Q: A tryptophan sits on a loop at this site, among leucines, a proline and a tyrosine. What protein is this, and what is the starting binder?

A: The target is an anticodon-binding domain-containing protein from an Anaerolineae bacterium, possibly just one domain of it. The binder is a 63-residue minibinder. All structures and outcomes here are predictions, with no measured affinities behind them.

Target: MGVTRALACLAEEHRDEYGLVWPVSEAPYHVHLAALRGGEETADSLYAQLQEAGVEVLYDDRKEAPGVKFNDADLIGLPLRLTVSKRSLKNGGVEAKLRRETERQIVPLTDAVAHVRNQIQVLQSDT

Starting binder: DEKKIESIIDVDKLIKQLKIIRKLISNRFRIKPSSSGRKKPKFMSMLDEWIEILIELKKEEES

Swaps are always in the binder, and each mutant is built on and compared with the incumbent, the best design so far.

Q: What does K3→Y/L14→A/I31→Y/L54→K do? I31 rests on target L58 and L54 on target L7. L14 only grazes the target, and K3 has no steady contact.

A: The mutant is predicted to bind more weakly, with no reliable pose. Putting lysine against a leucine may hurt, though no swap is isolated.

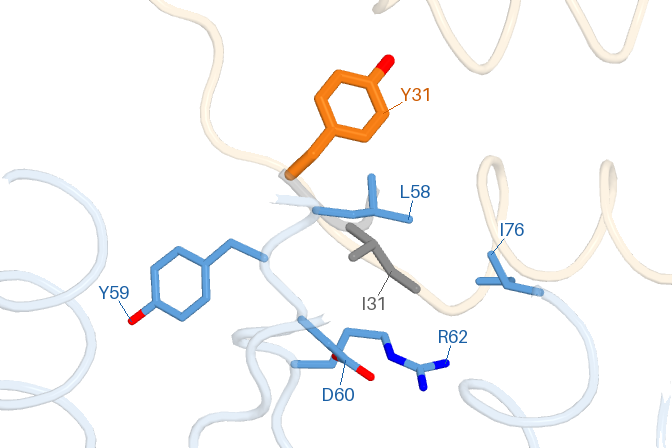
I31→Y near target L58, Y59 and D60, with the old side chain gray, the new one orange and target residues blue. Each close-up shows one of several predicted models, with close polar atoms joined by dashes; the text goes by what most predictions agree on, which may be fewer bonds.

Q: And K13→R/L18→M/R30→K? K13 brushes target E17, L18 brushes target L20, and R30 has no lasting partner.

A: Weaker binding is predicted, and the pose is uncertain. Such light contacts don't explain why these conservative swaps cost anything.

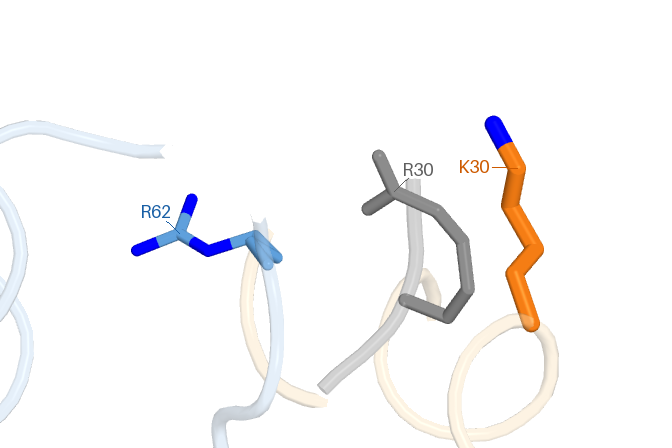
R30→K near target R62, with the mutant laid onto the earlier pose.

Q: K3→R/P33→V/F43→D? Of these, only F43 holds a steady contact, lying against target W22, P28 and Y29.

A: This one is expected to bind more weakly and has no dependable pose. Aspartate is costly to strip of water and probably suits that ring-lined patch poorly.

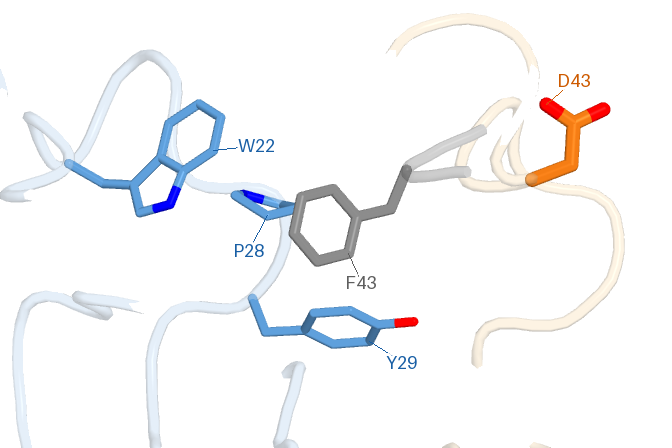
F43→D by target W22, P28 and Y29, overlaid on the earlier pose.

Q: What about K3→M/L57→Y, where neither old residue steadily touches the target?

A: It is predicted to bind more tightly and becomes the incumbent. Y57, on helix 3, reaches target L7, while M3 stays free. Binder L14 gains target L10, and I53 loses target L7. The larger ring plausibly extends the nonpolar interface, although M3 could contribute indirectly.

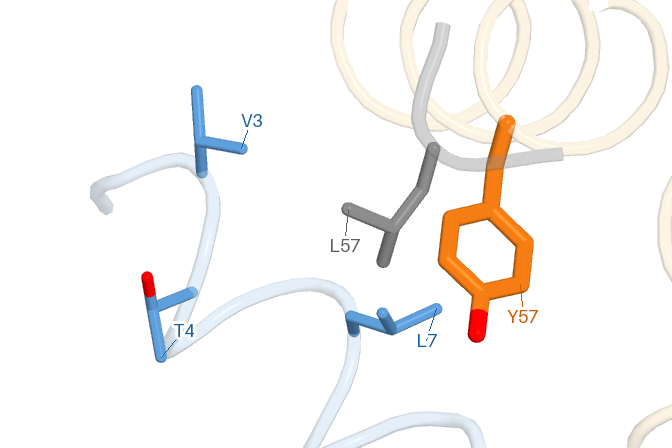
L57→Y beside target V3, T4 and L7.

Q: I21→T/K32→H/K39→A? I21 nestles against target L20, L75 and I76. K32 hydrogen-bonds with target Y47 and Q51, and K39 lies on target Y29 and E56.

A: Predicted binding is far weaker, with no trustworthy pose. A smaller, polar threonine may cover the nonpolar cluster poorly, but the other swaps could share the blame.

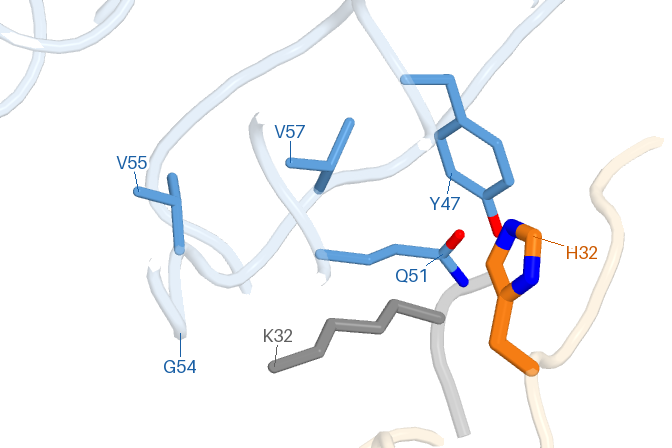
K32→H near target Y47 and Q51, placed on the earlier pose.

Q: How does I31→M/W50→R fare? I31 meets target Y29 and L58, while W50 spans target M1, A6, L10 and W22.

A: The model has it binding far more weakly and cannot place it confidently. Replacing a broad aromatic face with a charge in this greasy patch is the likelier cause.

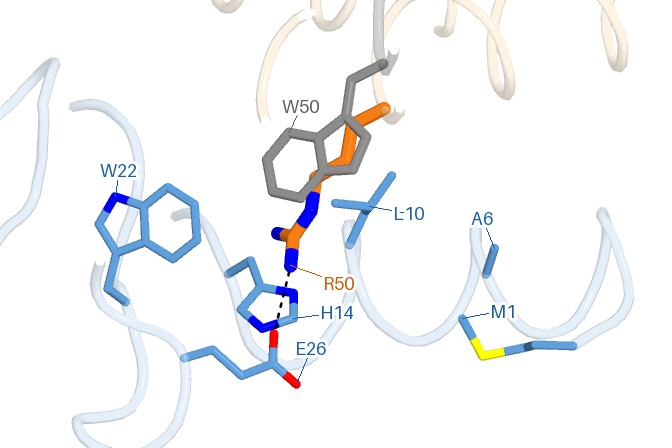
W50→R among target A6, L10 and W22.

Q: R28→I/F29→A/K39→A? R28 leans on target R62, F29 on target H32, L58, D60, R62 and I76, and K39 on target Y29 and E56.

A: Tighter binding is predicted, so this takes over as incumbent. I28, on helix 2, now covers target L58, D60 and R62, A29 makes no steady contact, and A39 keeps target Y29. Binder I25 gains target I76, and loop residues P33 and S36 hydrogen-bond to target Q51 and E56 respectively. Removing a positive charge beside target R62 may help, as may clearing a bulky ring. K39→A has now appeared in both a loss and a gain, so its own effect is unclear.

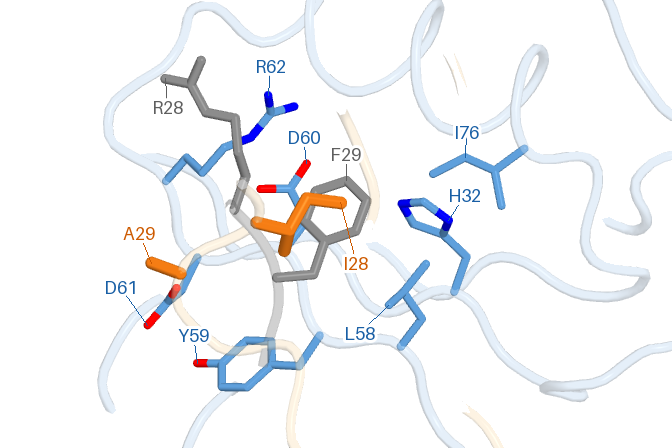
R28→I/F29→A near target L58, D60 and R62.

Q: I20→M/I28→K/I31→S? I28 sits on target L58, D60 and R62, I20 skims target L75, and I31 now has no steady partner.

A: It is predicted to bind far more weakly, with no settled pose. Lysine restores a positive charge near target R62, which may be the trouble.

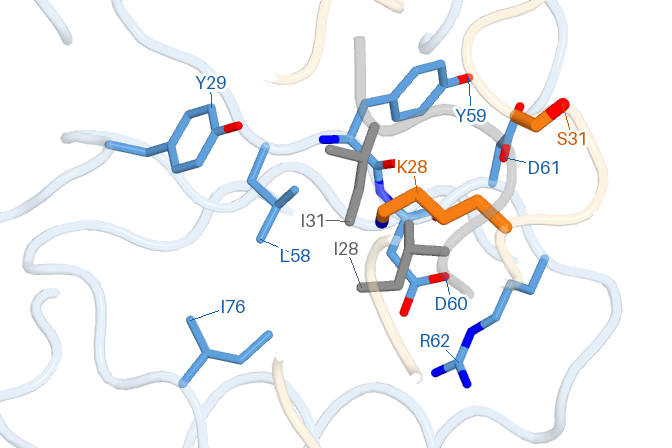
I28→K/I31→S near target Y29, L58 and R62.

Q: A29→T/K42→R/E49→L? K42 grazes target E26, and the other two have no stable contact.

A: Much weaker binding is predicted. T29 brushes target D61, R42 brushes target P28, and L49 stays free. Binder S36 loses its hydrogen bond to target E56, but these small shifts hardly explain so large a drop.

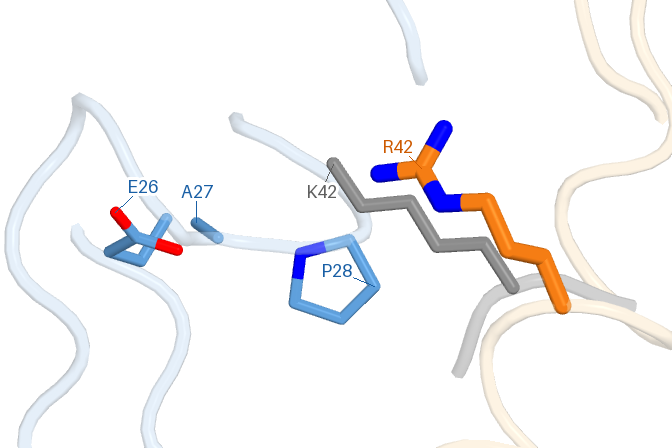
K42→R near target E26, A27 and P28.

Q: And K42→D/W50→L, with K42 just reaching target E26 and W50 resting on target L10 and W22?

A: The pair is expected to bind more weakly. The pose shifts, with L50 meeting target A6, L7 and L10 but missing W22, and D42 holding no contact. Leucine is nonpolar but perhaps too small to span the patch.

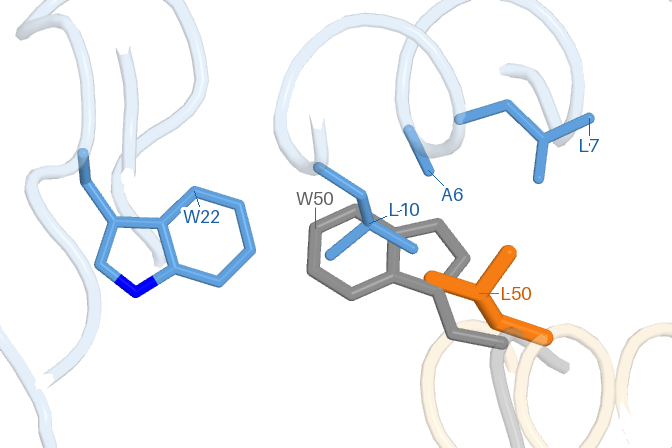
W50→L among target A6, L7, L10 and W22.

Q: D12→S/I21→T/R30→G/I53→E? I21 contacts target L20, L75 and I76, and I53 contacts target G2 and V3. D12 and R30 lack steady partners.

A: Binding is predicted to weaken. In a shifted pose, T21 keeps target L20 and I76 and hydrogen-bonds to the backbone of target L75. E53 keeps its neighbours and bonds to the backbone of target V3. These new bonds may not repay the cost of putting polar groups on nonpolar surfaces.

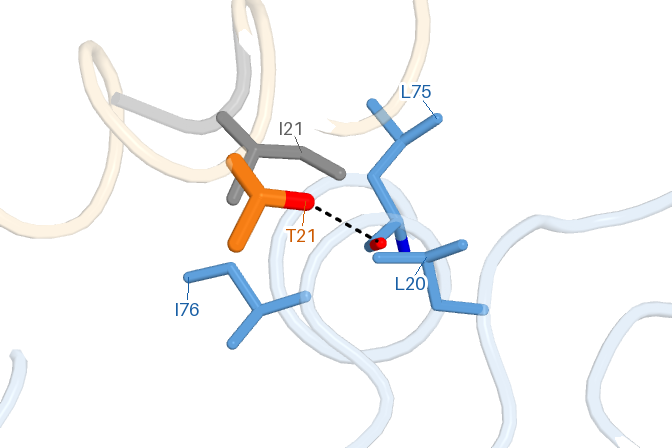
I21→T against target L20, L75 and I76.

Q: I20→R/I31→R/K40→R/F43→M? F43 covers target W22, P28, Y29 and I76. I20 grazes target L75, K40 grazes target Y29, and I31 is free.

A: This mutant is predicted to bind more tightly and is the new incumbent. M43 retains target W22, P28 and Y29, and R20 settles on target L75, while R31 and R40 add little contact. Binder A39 and M46 gain target P28, and S35 hydrogen-bonds to the backbone of target Q51. Flexible methionine may let helix 3 seat more closely, though the arginines could matter too.

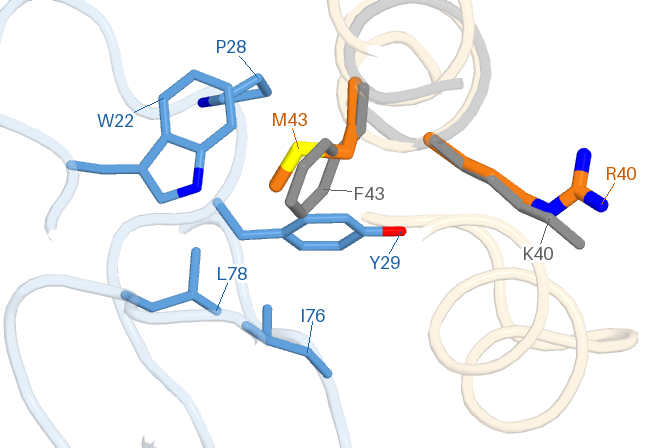
F43→M/K40→R near target W22, P28 and Y29.

Q: I28→G/M43→Q/M46→P/L47→F? I28 touches target L58, D60 and R62. Both methionines lie on target W22 and P28, M43 also on Y29, and L47 skims target L20.

A: Far weaker binding is predicted, without a credible pose. Glycine and proline tend to destabilize helices, and glutamine makes a nonpolar contact polar, so several causes are plausible.

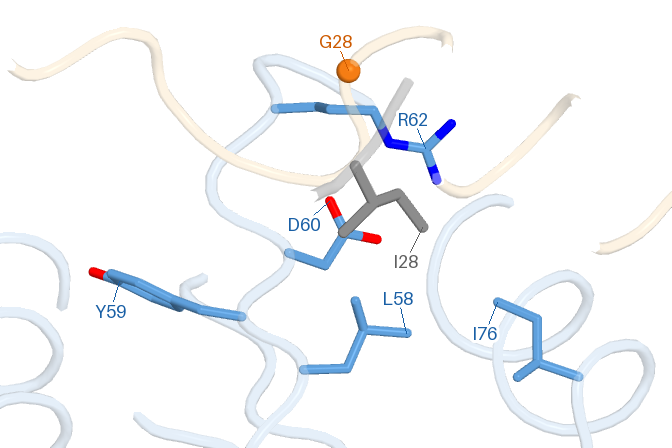
I28→G near target L58, D60 and R62.

Q: L14→M/I28→L/K42→A? L14 rests on target L10 and R15, I28 on target L58, D60 and R62, and K42 on target P28.

A: The prediction is that it binds more weakly. L28 and A42 keep the same partners, but M14 only grazes its own, and binder S35 loses its hold on target Q51 and G54. Shape may matter even among similar nonpolar side chains.

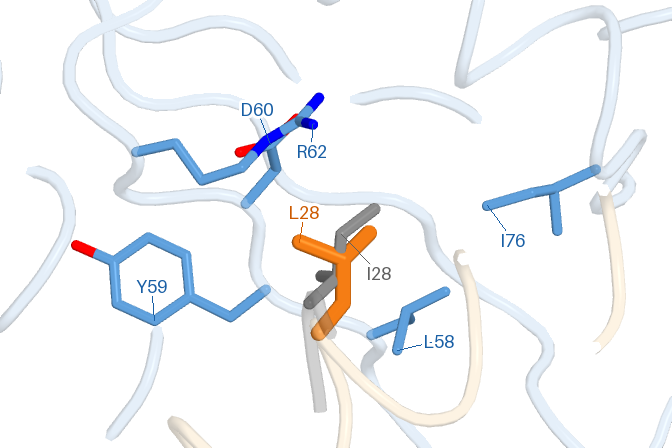
I28→L beside target L58, D60 and R62.

Q: I25→E/I28→P/M46→I? I25 lies against target L58 and I76, I28 against target L58, D60 and R62, and M46 against target W22 and P28.

A: It is modelled as binding far more weakly, and no clear pose emerges. Helix 2 probably suffers from both a charge facing nonpolar residues and a proline interrupting its backbone hydrogen bonds.

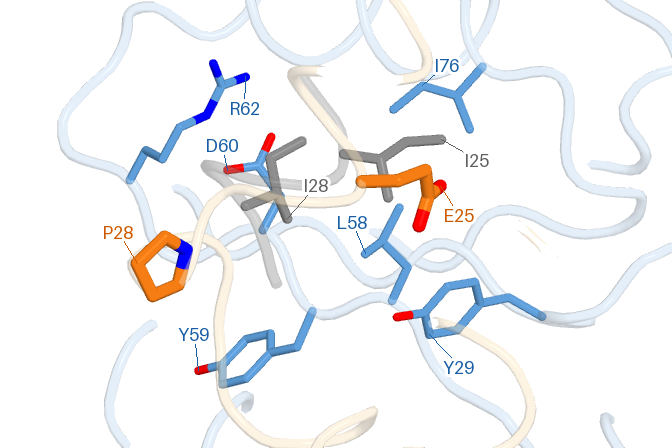
I25→E/I28→P near target L58, R62 and I76, superposed on the earlier pose.

Q: A39→E/M43→F/I53→K? A39 touches target P28, Y29 and E56, M43 touches target W22, P28 and Y29, and I53 touches target V3 and A6.

A: Predicted binding weakens sharply. E39 loses steady contact, F43 misses target Y29, and K53 merely brushes target M1 and V3. The binder's loop also loses hydrogen bonds to target Y47, Q51 and E56. Earlier incumbents carried F43, so the new charges are likelier culprits, with E39 perhaps repelled by target E56.

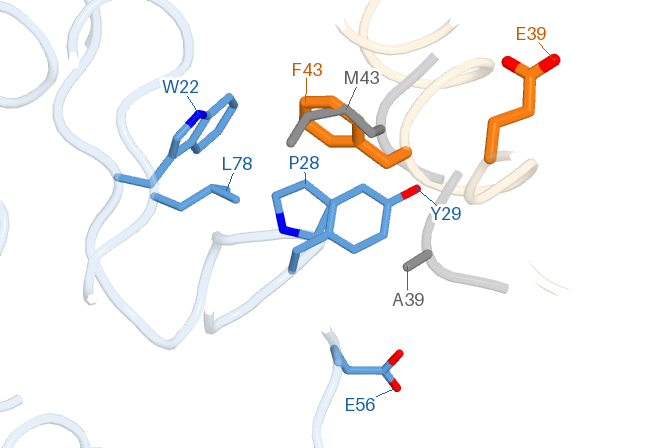
M43→F/A39→E near target W22, P28, Y29 and E56.

Q: L18→K/L24→A/E49→A? L18 meets target L20, L24 meets target D72 and I76, and E49 skims target M1.

A: This is predicted to bind much more weakly. K18 still reaches target L20, A24 keeps only target I76, and A49 is free. Binder L14 also loses target L10. Shrinking one leucine and replacing another with a charge probably erodes the nonpolar face of helix 2.

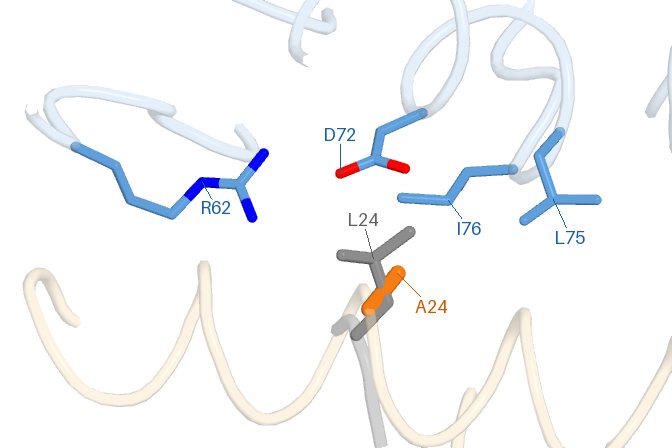
L24→A near target D72, L75 and I76.

Q: Which design is best overall?

A: The incumbent carrying K3→M/I20→R/R28→I/F29→A/I31→R/K39→A/K40→R/F43→M/L57→Y. It is predicted to bind far more tightly than the start, with a confidently modelled interface.

Final binder: DEMKIESIIDVDKLIKQLKRIRKLISNIARRKPSSSGRARPKMMSMLDEWIEILIEYKKEEES

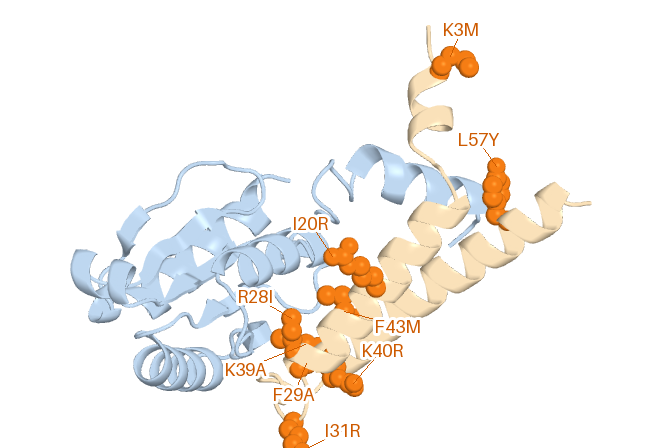
The whole final complex, with the target pale blue, the binder pale orange and the changed side chains as orange spheres.

Q: What does this target want from a binder?

A: The predictions favor two largely nonpolar helix faces joined by a hydrogen-bonding loop, though grouped swaps make each preference an inference. On binder helix 2, aliphatic L18, I21, L24 and I25 cover target L20, L75, I76 and L58, with L14 on target L10 and uncharged I28 beside target R62.

On helix 3, the favored side chains are a small A39 near target Y29 and E56, flexible M43 and M46 on target W22 and P28, and a broad W50 across target L10 and W22. I53 and Y57 extend that surface to target V3, A6 and L7. Between the helices, binder K32 forms a salt bridge with target D61, while P33 through S36 hydrogen-bond to target Y47, Q51 and E56.

The predictions disfavor charged or polar groups on the nonpolar patches, smaller side chains at binder 24 and 50, a positive charge at 28, an acid at 39, and proline or glycine within the contacting helices.